A binder for the bacterial ribonuclease VapC faces a mixed surface of helices and loops, where acidic and basic side chains lie among polar and hydrocarbon groups. It has to cover that surface snugly while compensating any polar group it takes away from water.

Target sequence: MKIDSPFLLDTNILIYAADSEFEFHFKAKEIRDNATNGKIEAYITPQVLAEFYSTITSSKRVNNPLTPELAKTEVENYLSTPLKMIFIKENTVKRAVELAVRHRLTGAKIFDALLAATMLDNRIYTICTFNDSDFSKFTGIKVINPTAIT

Starting minibinder, 67 residues: SRYARLFERFERRLREAADAGDPFELALAFHDSVRDLRREFPGDEDAEAVAREMRRLYEEERERIRQ

The two are predicted to dock like this:
């Protein structure tokens, strides 16, 4: 699998890599492993890690939820890797809202705009995600879906 | 023991992950093994004690990698 530019790992990559019963587990795990081993330059955000924690602890969202203590350990594994963390900046939320208005995003979709705005404010222009339709609308963001890589 | 096969498979996966220094493989070995144990022995309190021992061994190996 070849991704030759710096990219952000979207939350669903981390989720699917965490449990072998997910349909896309092996695709997600391959990307996650290359990113966490330092073979490719990859990024995460506090939002991605918080969403990861939220999902893997939720019995409504996963069949095999982790306890808070075990989920903390999973998050700490990501924090101890070569992955680089990027952060919201002073004006990131303003950019996120402008993107949301432009694309008529409402409700929880604001968090997609916030992630895209965080990327743009940190000059990261590629996201790896299984939900490519969520991000393809944002000008300046290239989307790589692991199922489309041959 | 009736849990021996699952526990020995867990220990092998855990040792392989520990030898590779890979905390994500440690976590996957633990998560998959506890899931399999609970699926085979649902509601079994002795199986839950085995799951607690799996957790203890996982945490021990994870700490060694961190150092």
């Amino acid at each position: 699998m070849k991704i030759d530019s710096p990219f952000l790992l979207d939350t669903n990559i981390l989720i699917y890599a965490a449990d072998s019963e997910f349909e896309f587990h092996f695709k997600a795990k391959e990307i996650r492993d290359n990113a966490t081993n330092g073979k490719i330059e990859a990024y995460i955000t506090p939002q991605v890690l918080a969403e990861f924690y939220s999902t893997i602890t939720s019995s409504k969202r996963v069949n095999n939820p982790l306890t808070p203590e075990l989920a903390k350990t999973e998050v700490e594994n990501y924090l101890s890797t070569p992955l680089k963390m990027i952060f919201i900046k002073e004006n990131t939320v303003k950019r996120a809202v402008e993107l949301a208005v432009r694309h008529r995003l409402t409700g929880a979709k604001i968090f997609d705009a916030l992630l895209a705005a965080t990327m743009l404010d940190n000059r990261i222009y590629t996201i790896c995600t299984f939900n490519d339709s969520d991000f393809s609308k944002f000008t300046g963001i290239k989307v790589i879906n692991p199922t489309a890589i041959t | 023991s009736r849990y021996a096969r699952l526990f020995e498979r867990f220990e092998r996966r855990l040792r392989e992950a520990a030898d590779a220094g890979d905390p994500f493989e440690l976590a996957l070995a633990f998560h998959d093994s506890v899931r399999d144990l609970r699926r085979e022995f649902p509601g079994d309190e002795d199986a839950e004690a085995v799951a607690r021992e799996m957790r203890r061994l996982y945490e021990e190996e994870r700490e060694r990698i961190r150092q």

Every gain, loss and tie described here is a computed estimate, as is every structure; nothing is measured. Each mutant is made by editing the running best binder and is compared with it.

## Mutant 1

Problem: With valine in place of Ala27, does the binder still hold onto the target as well as before?

Solution: Yes, and even better, the prediction says. Ala27, on the binder's second helix, only grazes the target's Glu74 and Asn77. Valine rests against Glu74 and the target's Leu70, probably filling space that a methyl group leaves empty. This becomes the running best.

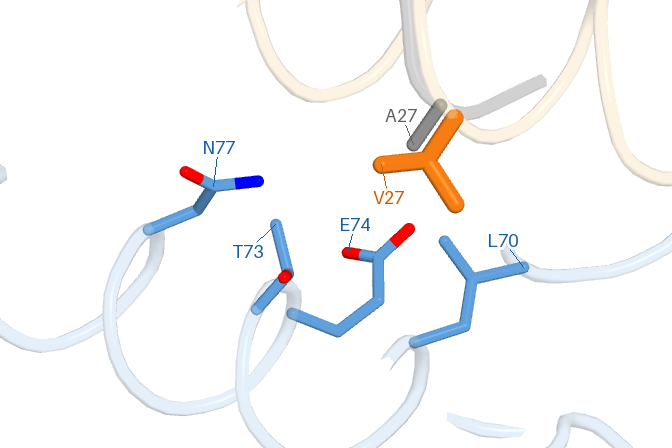
Valine (orange) in place of Ala27 (gray), with the target's Leu70, Thr73, Glu74 and Asn77 in blue. The close-ups each come from a single predicted structure, whose polar contacts are dashed; the discussion ignores those that don't recur across predictions.

## Mutant 2

Problem: Does glutamate in place of Leu28 leave binding unchanged?

Solution: No, predicted binding goes down. Leucine lies against the target's Asp19, His25 and Lys29. Glutamate hydrogen-bonds to His25 and forms a salt bridge with Lys29, but these apparently do not repay the loss of nonpolar cover and the cost of bringing a charge near Asp19. Leucine stays.

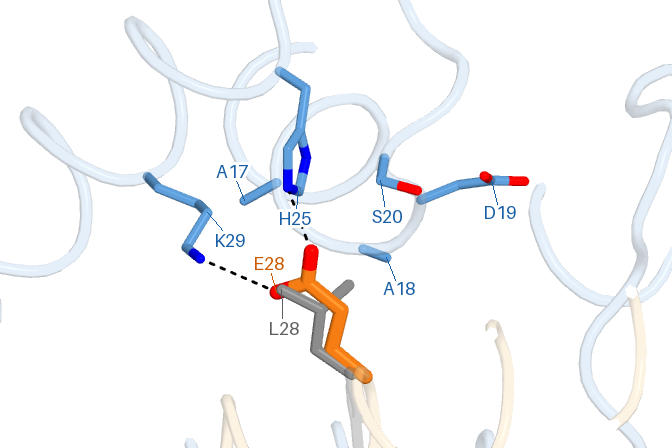
Glutamate in place of Leu28, beside the target's Asp19, His25 and Lys29.

## Mutant 3

Problem: Would glutamate in place of Leu28, plus phenylalanine in place of Tyr58, leave the binder binding any differently from the running best?

Solution: No, essentially no differently in the model. Glutamate again pairs with the target's His25 and Lys29, while either ring at position 58, on the third helix, touches the target's Leu70. Since glutamate alone fares worse, phenylalanine may be compensating. Neither edit is kept.

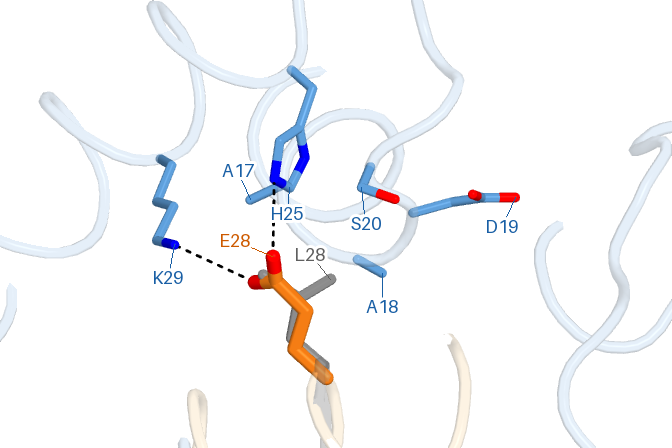
Glutamate in place of Leu28, with the target's Asp19, His25 and Lys29.

## Mutant 4

Problem: Is it true that lysine in place of Arg9, aspartate in place of Glu25, arginine in place of Glu60 and methionine in place of Arg66 would leave binding unaffected?

Solution: No, computed binding would rise. Aspartate preserves the salt bridge to the target's Lys29, though it sits near the like-charged Asp33. The other new residues make no lasting target contact, so the gain is unexplained and no single edit earns credit. All four join the running best.

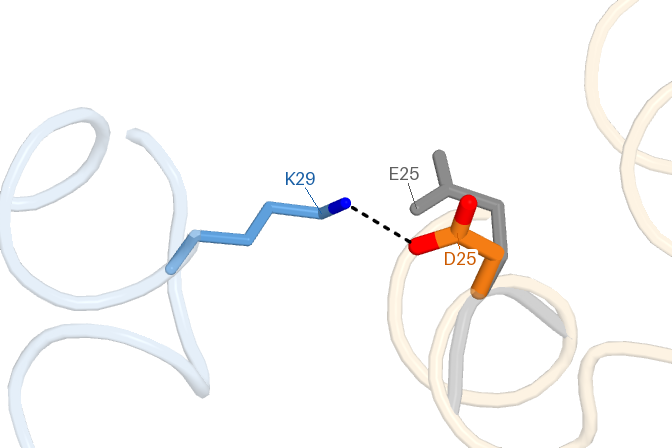
Aspartate in place of Glu25, beside the target's Lys29.

## Mutant 5

Problem: Do histidine in place of Tyr3 and alanine in place of Ser33 disrupt the binder's association with the target?

Solution: No, predicted association is about the same. Neither position engages the target before or after, and the edits are dropped.

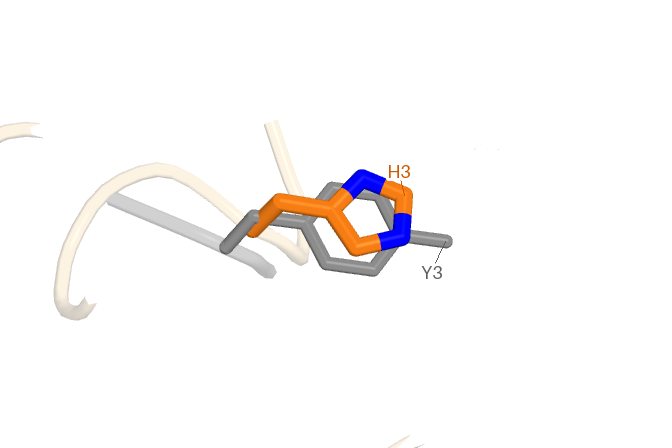
Histidine in place of Tyr3, with no target residue close enough to draw.

## Mutant 6

Problem: What are leucine in place of Phe24, alanine in place of Asp25, lysine in place of Leu28 and alanine in place of Arg35 likely to do to binding?

Solution: Likely diminish it greatly, and the model cannot place this mutant reliably. In the running best, Phe24 nestles among the target's Arg32, Thr36, Asn77, Tyr78 and Thr81, and Arg35 forms salt bridges with its Asp19 and Glu21. Altering both, along with the binder's partners for target Lys29, probably removes too much support. The mutant is discarded.

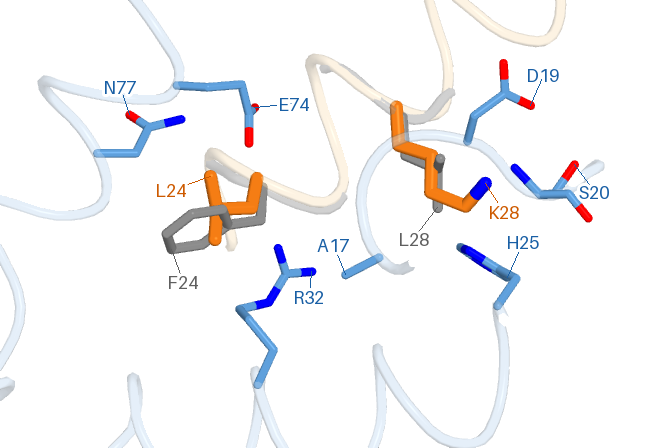
Leucine in place of Phe24 and lysine in place of Leu28, laid onto the earlier pose near the target's His25, Arg32 and Asn77.

## Mutant 7

Problem: With glutamate in place of Asp32 and lysine in place of Arg62, does the binder hold on as well as before?

Solution: Yes, about as well, by prediction. Either acid hydrogen-bonds to the target's Ser20. Lysine trades arginine's hydrogen bond to the target's Asn77 for one to Thr73, plausibly an even exchange. The running best stands.

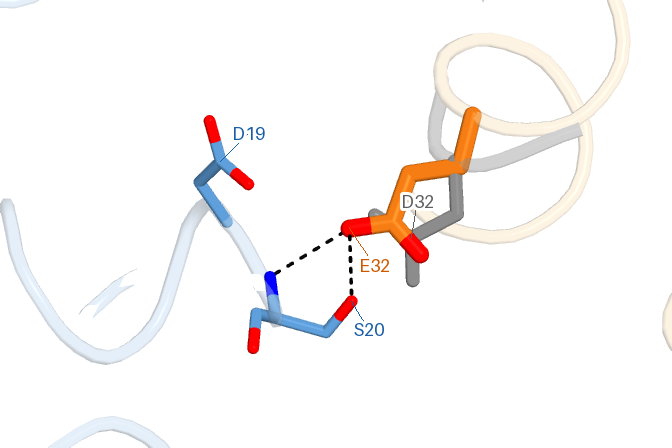
Glutamate in place of Asp32, beside the target's Asp19 and Ser20.

## Mutant 8

Problem: Do tyrosine in place of Phe24, aspartate in place of Val27, lysine in place of Arg35 and alanine in place of Arg62 leave binding unchanged?

Solution: No, predicted binding falls sharply, with no trustworthy placement on the target. Aspartate would put an acid beside the target's Leu70 and Glu74, and alanine cannot replace arginine's hydrogen bond to Asn77, but the blame cannot be apportioned. None is kept.

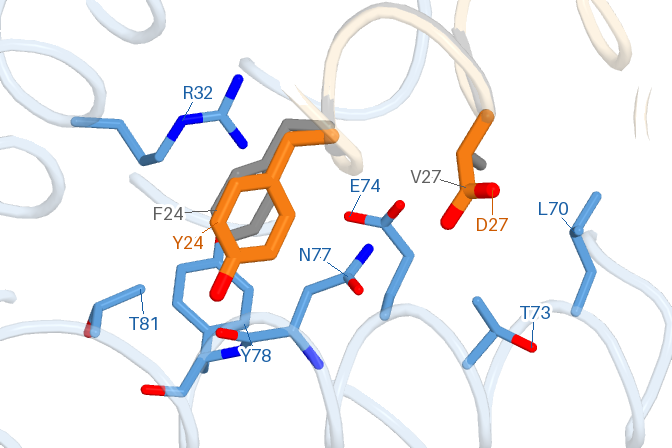
Tyrosine in place of Phe24 and aspartate in place of Val27, laid onto the earlier pose near the target's Leu70, Glu74 and Tyr78.

## Mutant 9

Problem: Would histidine in place of Arg62 leave the binder binding any differently?

Solution: No, essentially no differently, as modelled. Like arginine, histidine leans on the target's Thr73 and hydrogen-bonds to Asn77, suggesting that a full positive charge is unnecessary here. Arginine stays.

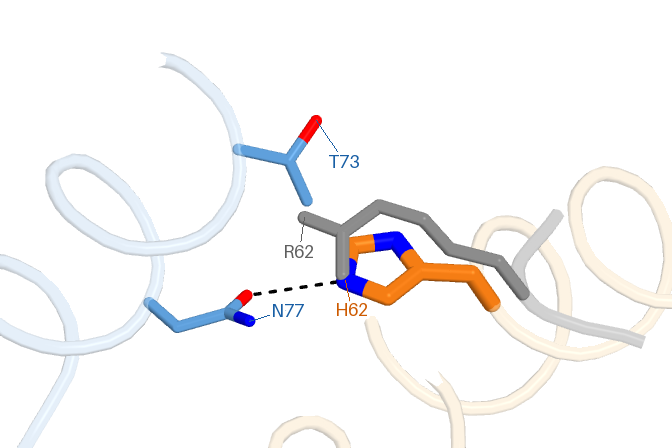
Histidine in place of Arg62, beside the target's Thr73 and Asn77.

## Mutant 10

Problem: Is it true that valine in place of Phe30 and arginine in place of His31 would leave binding unaffected?

Solution: No, predicted binding would drop steeply. Valine scarcely reaches the target's Leu70, which phenylalanine covers. Arginine keeps histidine's contact with the target's Asn64 and Leu66 and adds a salt bridge to Asp19, yet the pair loses, perhaps through poorer packing. Both are rejected.

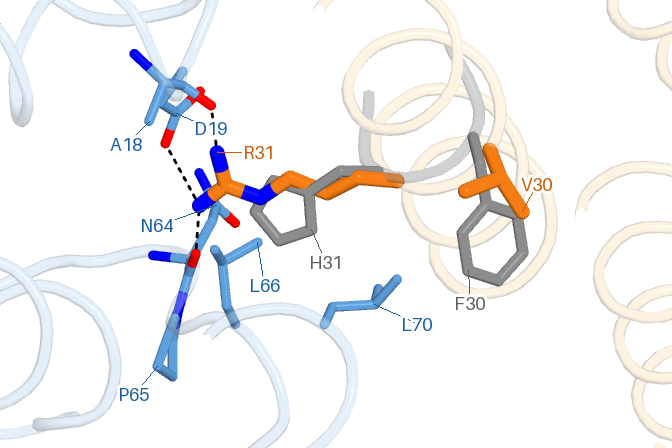
Valine in place of Phe30 and arginine in place of His31, near the target's Asp19, Asn64, Leu66 and Leu70.

## Mutant 11

Problem: Do phenylalanine in place of Tyr58 and histidine in place of Arg62 disrupt association?

Solution: No, association is predicted to be promoted. Both preserve their predecessors' contacts, while the binder's Pro23 backbone gains a hydrogen bond to target Asn77 and its Phe24 reaches target Glu74. Histidine alone is neutral, which points to phenylalanine or the combination; a ring without a hydroxyl may better suit the target's Leu70. Both enter the running best.

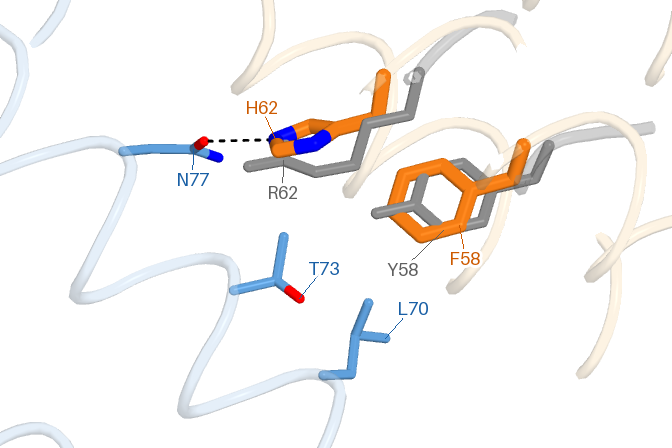
Phenylalanine in place of Tyr58 and histidine in place of Arg62, with the target's Leu70, Thr73 and Asn77.

## Mutant 12

Problem: What is leucine in place of His62 likely to do to binding?

Solution: Likely diminish it, the model says. Leucine only brushes the target's Thr73 and Asn77 and cannot hydrogen-bond through its side chain. The binder's Pro23 also loses its bond to Asn77. This spot seems to prefer a polar partner, and histidine stays.

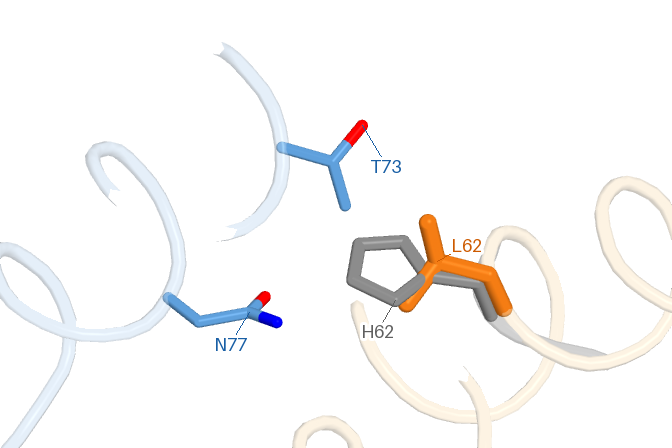
Leucine in place of His62, beside the target's Thr73 and Asn77.

## Mutant 13

Problem: With valine in place of Phe30, does the binder hold on as well as before?

Solution: No, it is predicted to hold on less well. Both residues touch the target's Leu70 here, so the contacts offer little explanation, though the smaller valine presumably buries less surface. Phenylalanine stays.

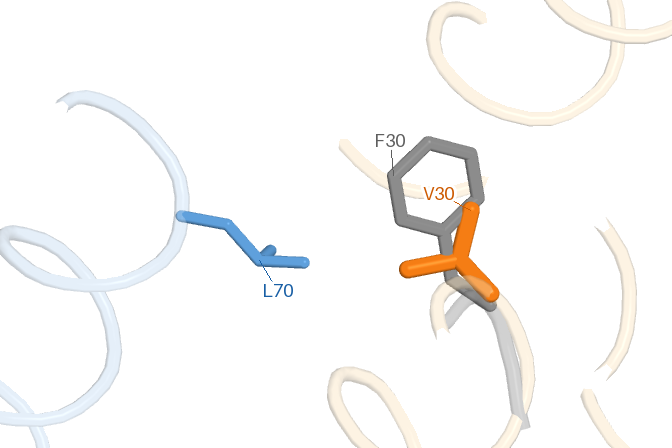
Valine in place of Phe30, beside the target's Leu70.

## Mutant 14

Problem: Do glutamate in place of Leu28 and valine in place of Phe30 leave binding unchanged?

Solution: No, computed binding goes down, as it does with each separately. Glutamate again swaps leucine's packing for polar bonds to the target's His25 and Lys29. Valine still touches the target's Leu70, but the binder's Val27 no longer does. Neither edit is adopted.

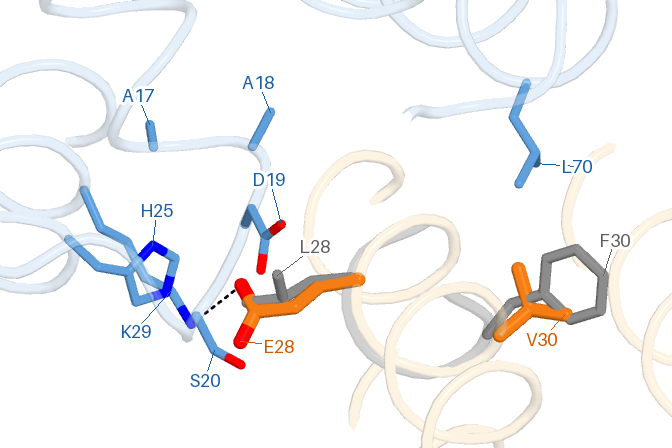
Glutamate in place of Leu28 and valine in place of Phe30, near the target's His25, Lys29 and Leu70.

## Mutant 15

Problem: Would tyrosine in place of Leu28 leave the binder binding any differently?

Solution: Yes, far more weakly, by prediction. Tyrosine reaches the target's Ala17 and Ala18 and hydrogen-bonds to Arg32 and the Ala17 backbone, but gives up leucine's contact with Asp19 and His25. The ring may fit this space poorly despite its new bonds. Leucine stays.

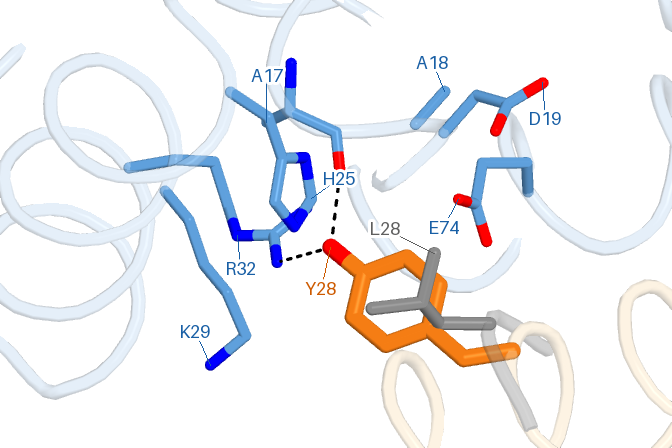
Tyrosine in place of Leu28, among the target's Ala17, Ala18, Lys29 and Arg32.

## Mutant 16

Problem: Is it true that lysine in place of Pro23, alanine in place of Leu28, leucine in place of Phe30 and threonine in place of His62 would leave binding unaffected?

Solution: No, modelled binding would drop greatly. Lysine gains a hydrogen bond to the target's Ser80 and leucine still meets Leu70, but alanine and threonine lose steady contact with the target. The binder's Asp25 also loses its salt bridge to target Lys29. These losses probably add up, and the mutant is set aside.

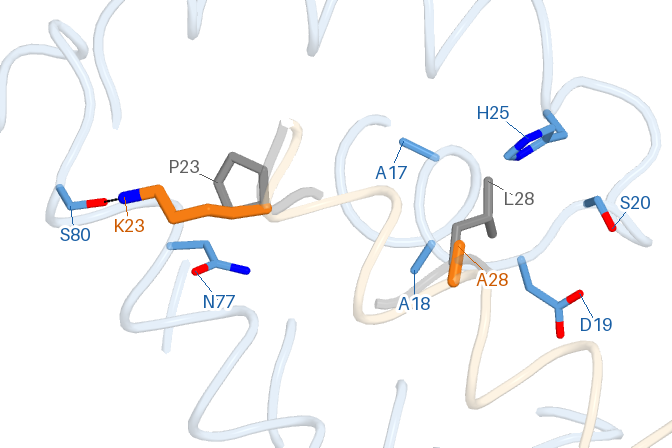
Lysine in place of Pro23 and alanine in place of Leu28, near the target's His25, Asn77 and Ser80.

## Mutant 17

Problem: Do asparagine in place of Pro23, asparagine in place of Phe24, tyrosine in place of Val27 and glutamate in place of Arg35 disrupt association?

Solution: Yes, predicted association is severely disrupted, and no dependable bound arrangement emerges. Phe24's broadly packed ring is gone, and glutamate would face the target's acidic Asp19 and Glu21. Either could contribute, as could the other edits. The running best is unchanged.

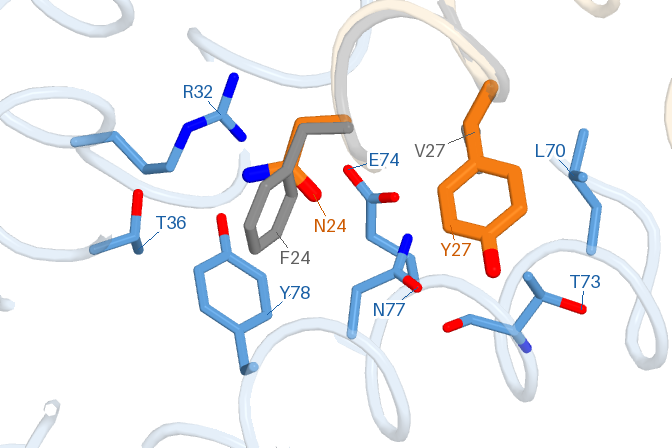
Asparagine in place of Phe24 and tyrosine in place of Val27, laid onto the earlier pose near the target's Leu70, Asn77 and Tyr78.

## Mutant 18

Problem: What is arginine in place of Gly21 likely to do to binding?

Solution: Likely nothing, according to the model. This binder loop position has no persistent target contact with either residue, and glycine stays.

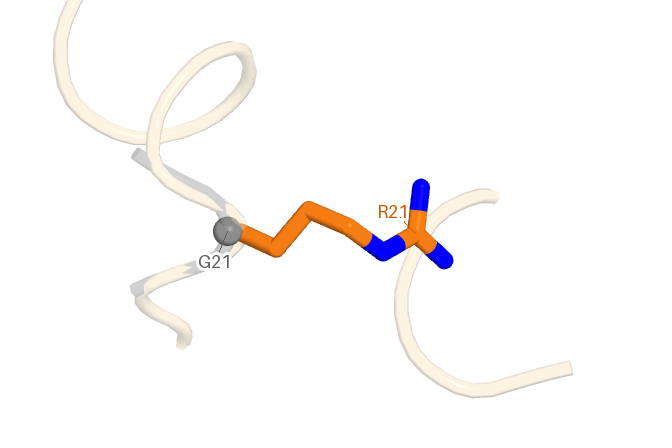
Arginine in place of Gly21, with no target residue close enough to draw.

## What this target wants

The best design is mutant 11, which carries Lys9, Asp25, Val27, Phe58, Arg60, His62 and Met66. It is predicted to bind far better than the start, with a confidently modelled interface.

Final sequence: SRYARLFEKFERRLREAADAGDPFDLVLAFHDSVRDLRREFPGDEDAEAVAREMRRLFEREHERIMQ

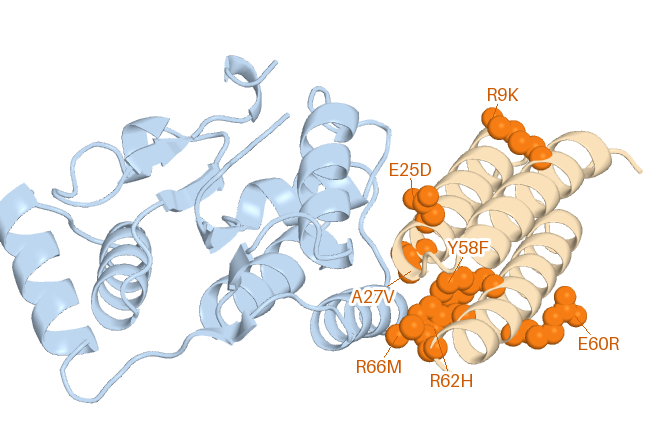
The final complex, with the target pale blue, the binder pale orange and side chains that differ from the start as orange spheres.

The predictions favor nonpolar packing centered on the binder's second helix: Leu28 against the target's Asp19, His25 and Lys29, and Val27, Phe30 and Phe58 around its Leu70. On the third helix, they favor a hydrogen-bonding side chain at position 62, facing the target's Thr73 and Asn77.

The best design also sets Phe24 among the target's Arg32, Asn77 and Tyr78, Pro23 against Asn77, and His31 against Asn64 and Leu66. Binder acids at 25 and 32 meet the target's Lys29 and Ser20, while Arg35 and Arg39 face its acidic Asp19 to Glu21 loop. These positions are edited only in groups or not at all, so their individual worth is less certain.

The predictions discourage glutamate or tyrosine at binder position 28, valine at 30, leucine at 62, and changing several central contacts at once. An extra hydrogen bond or salt bridge is not favored here when it costs a good nonpolar fit.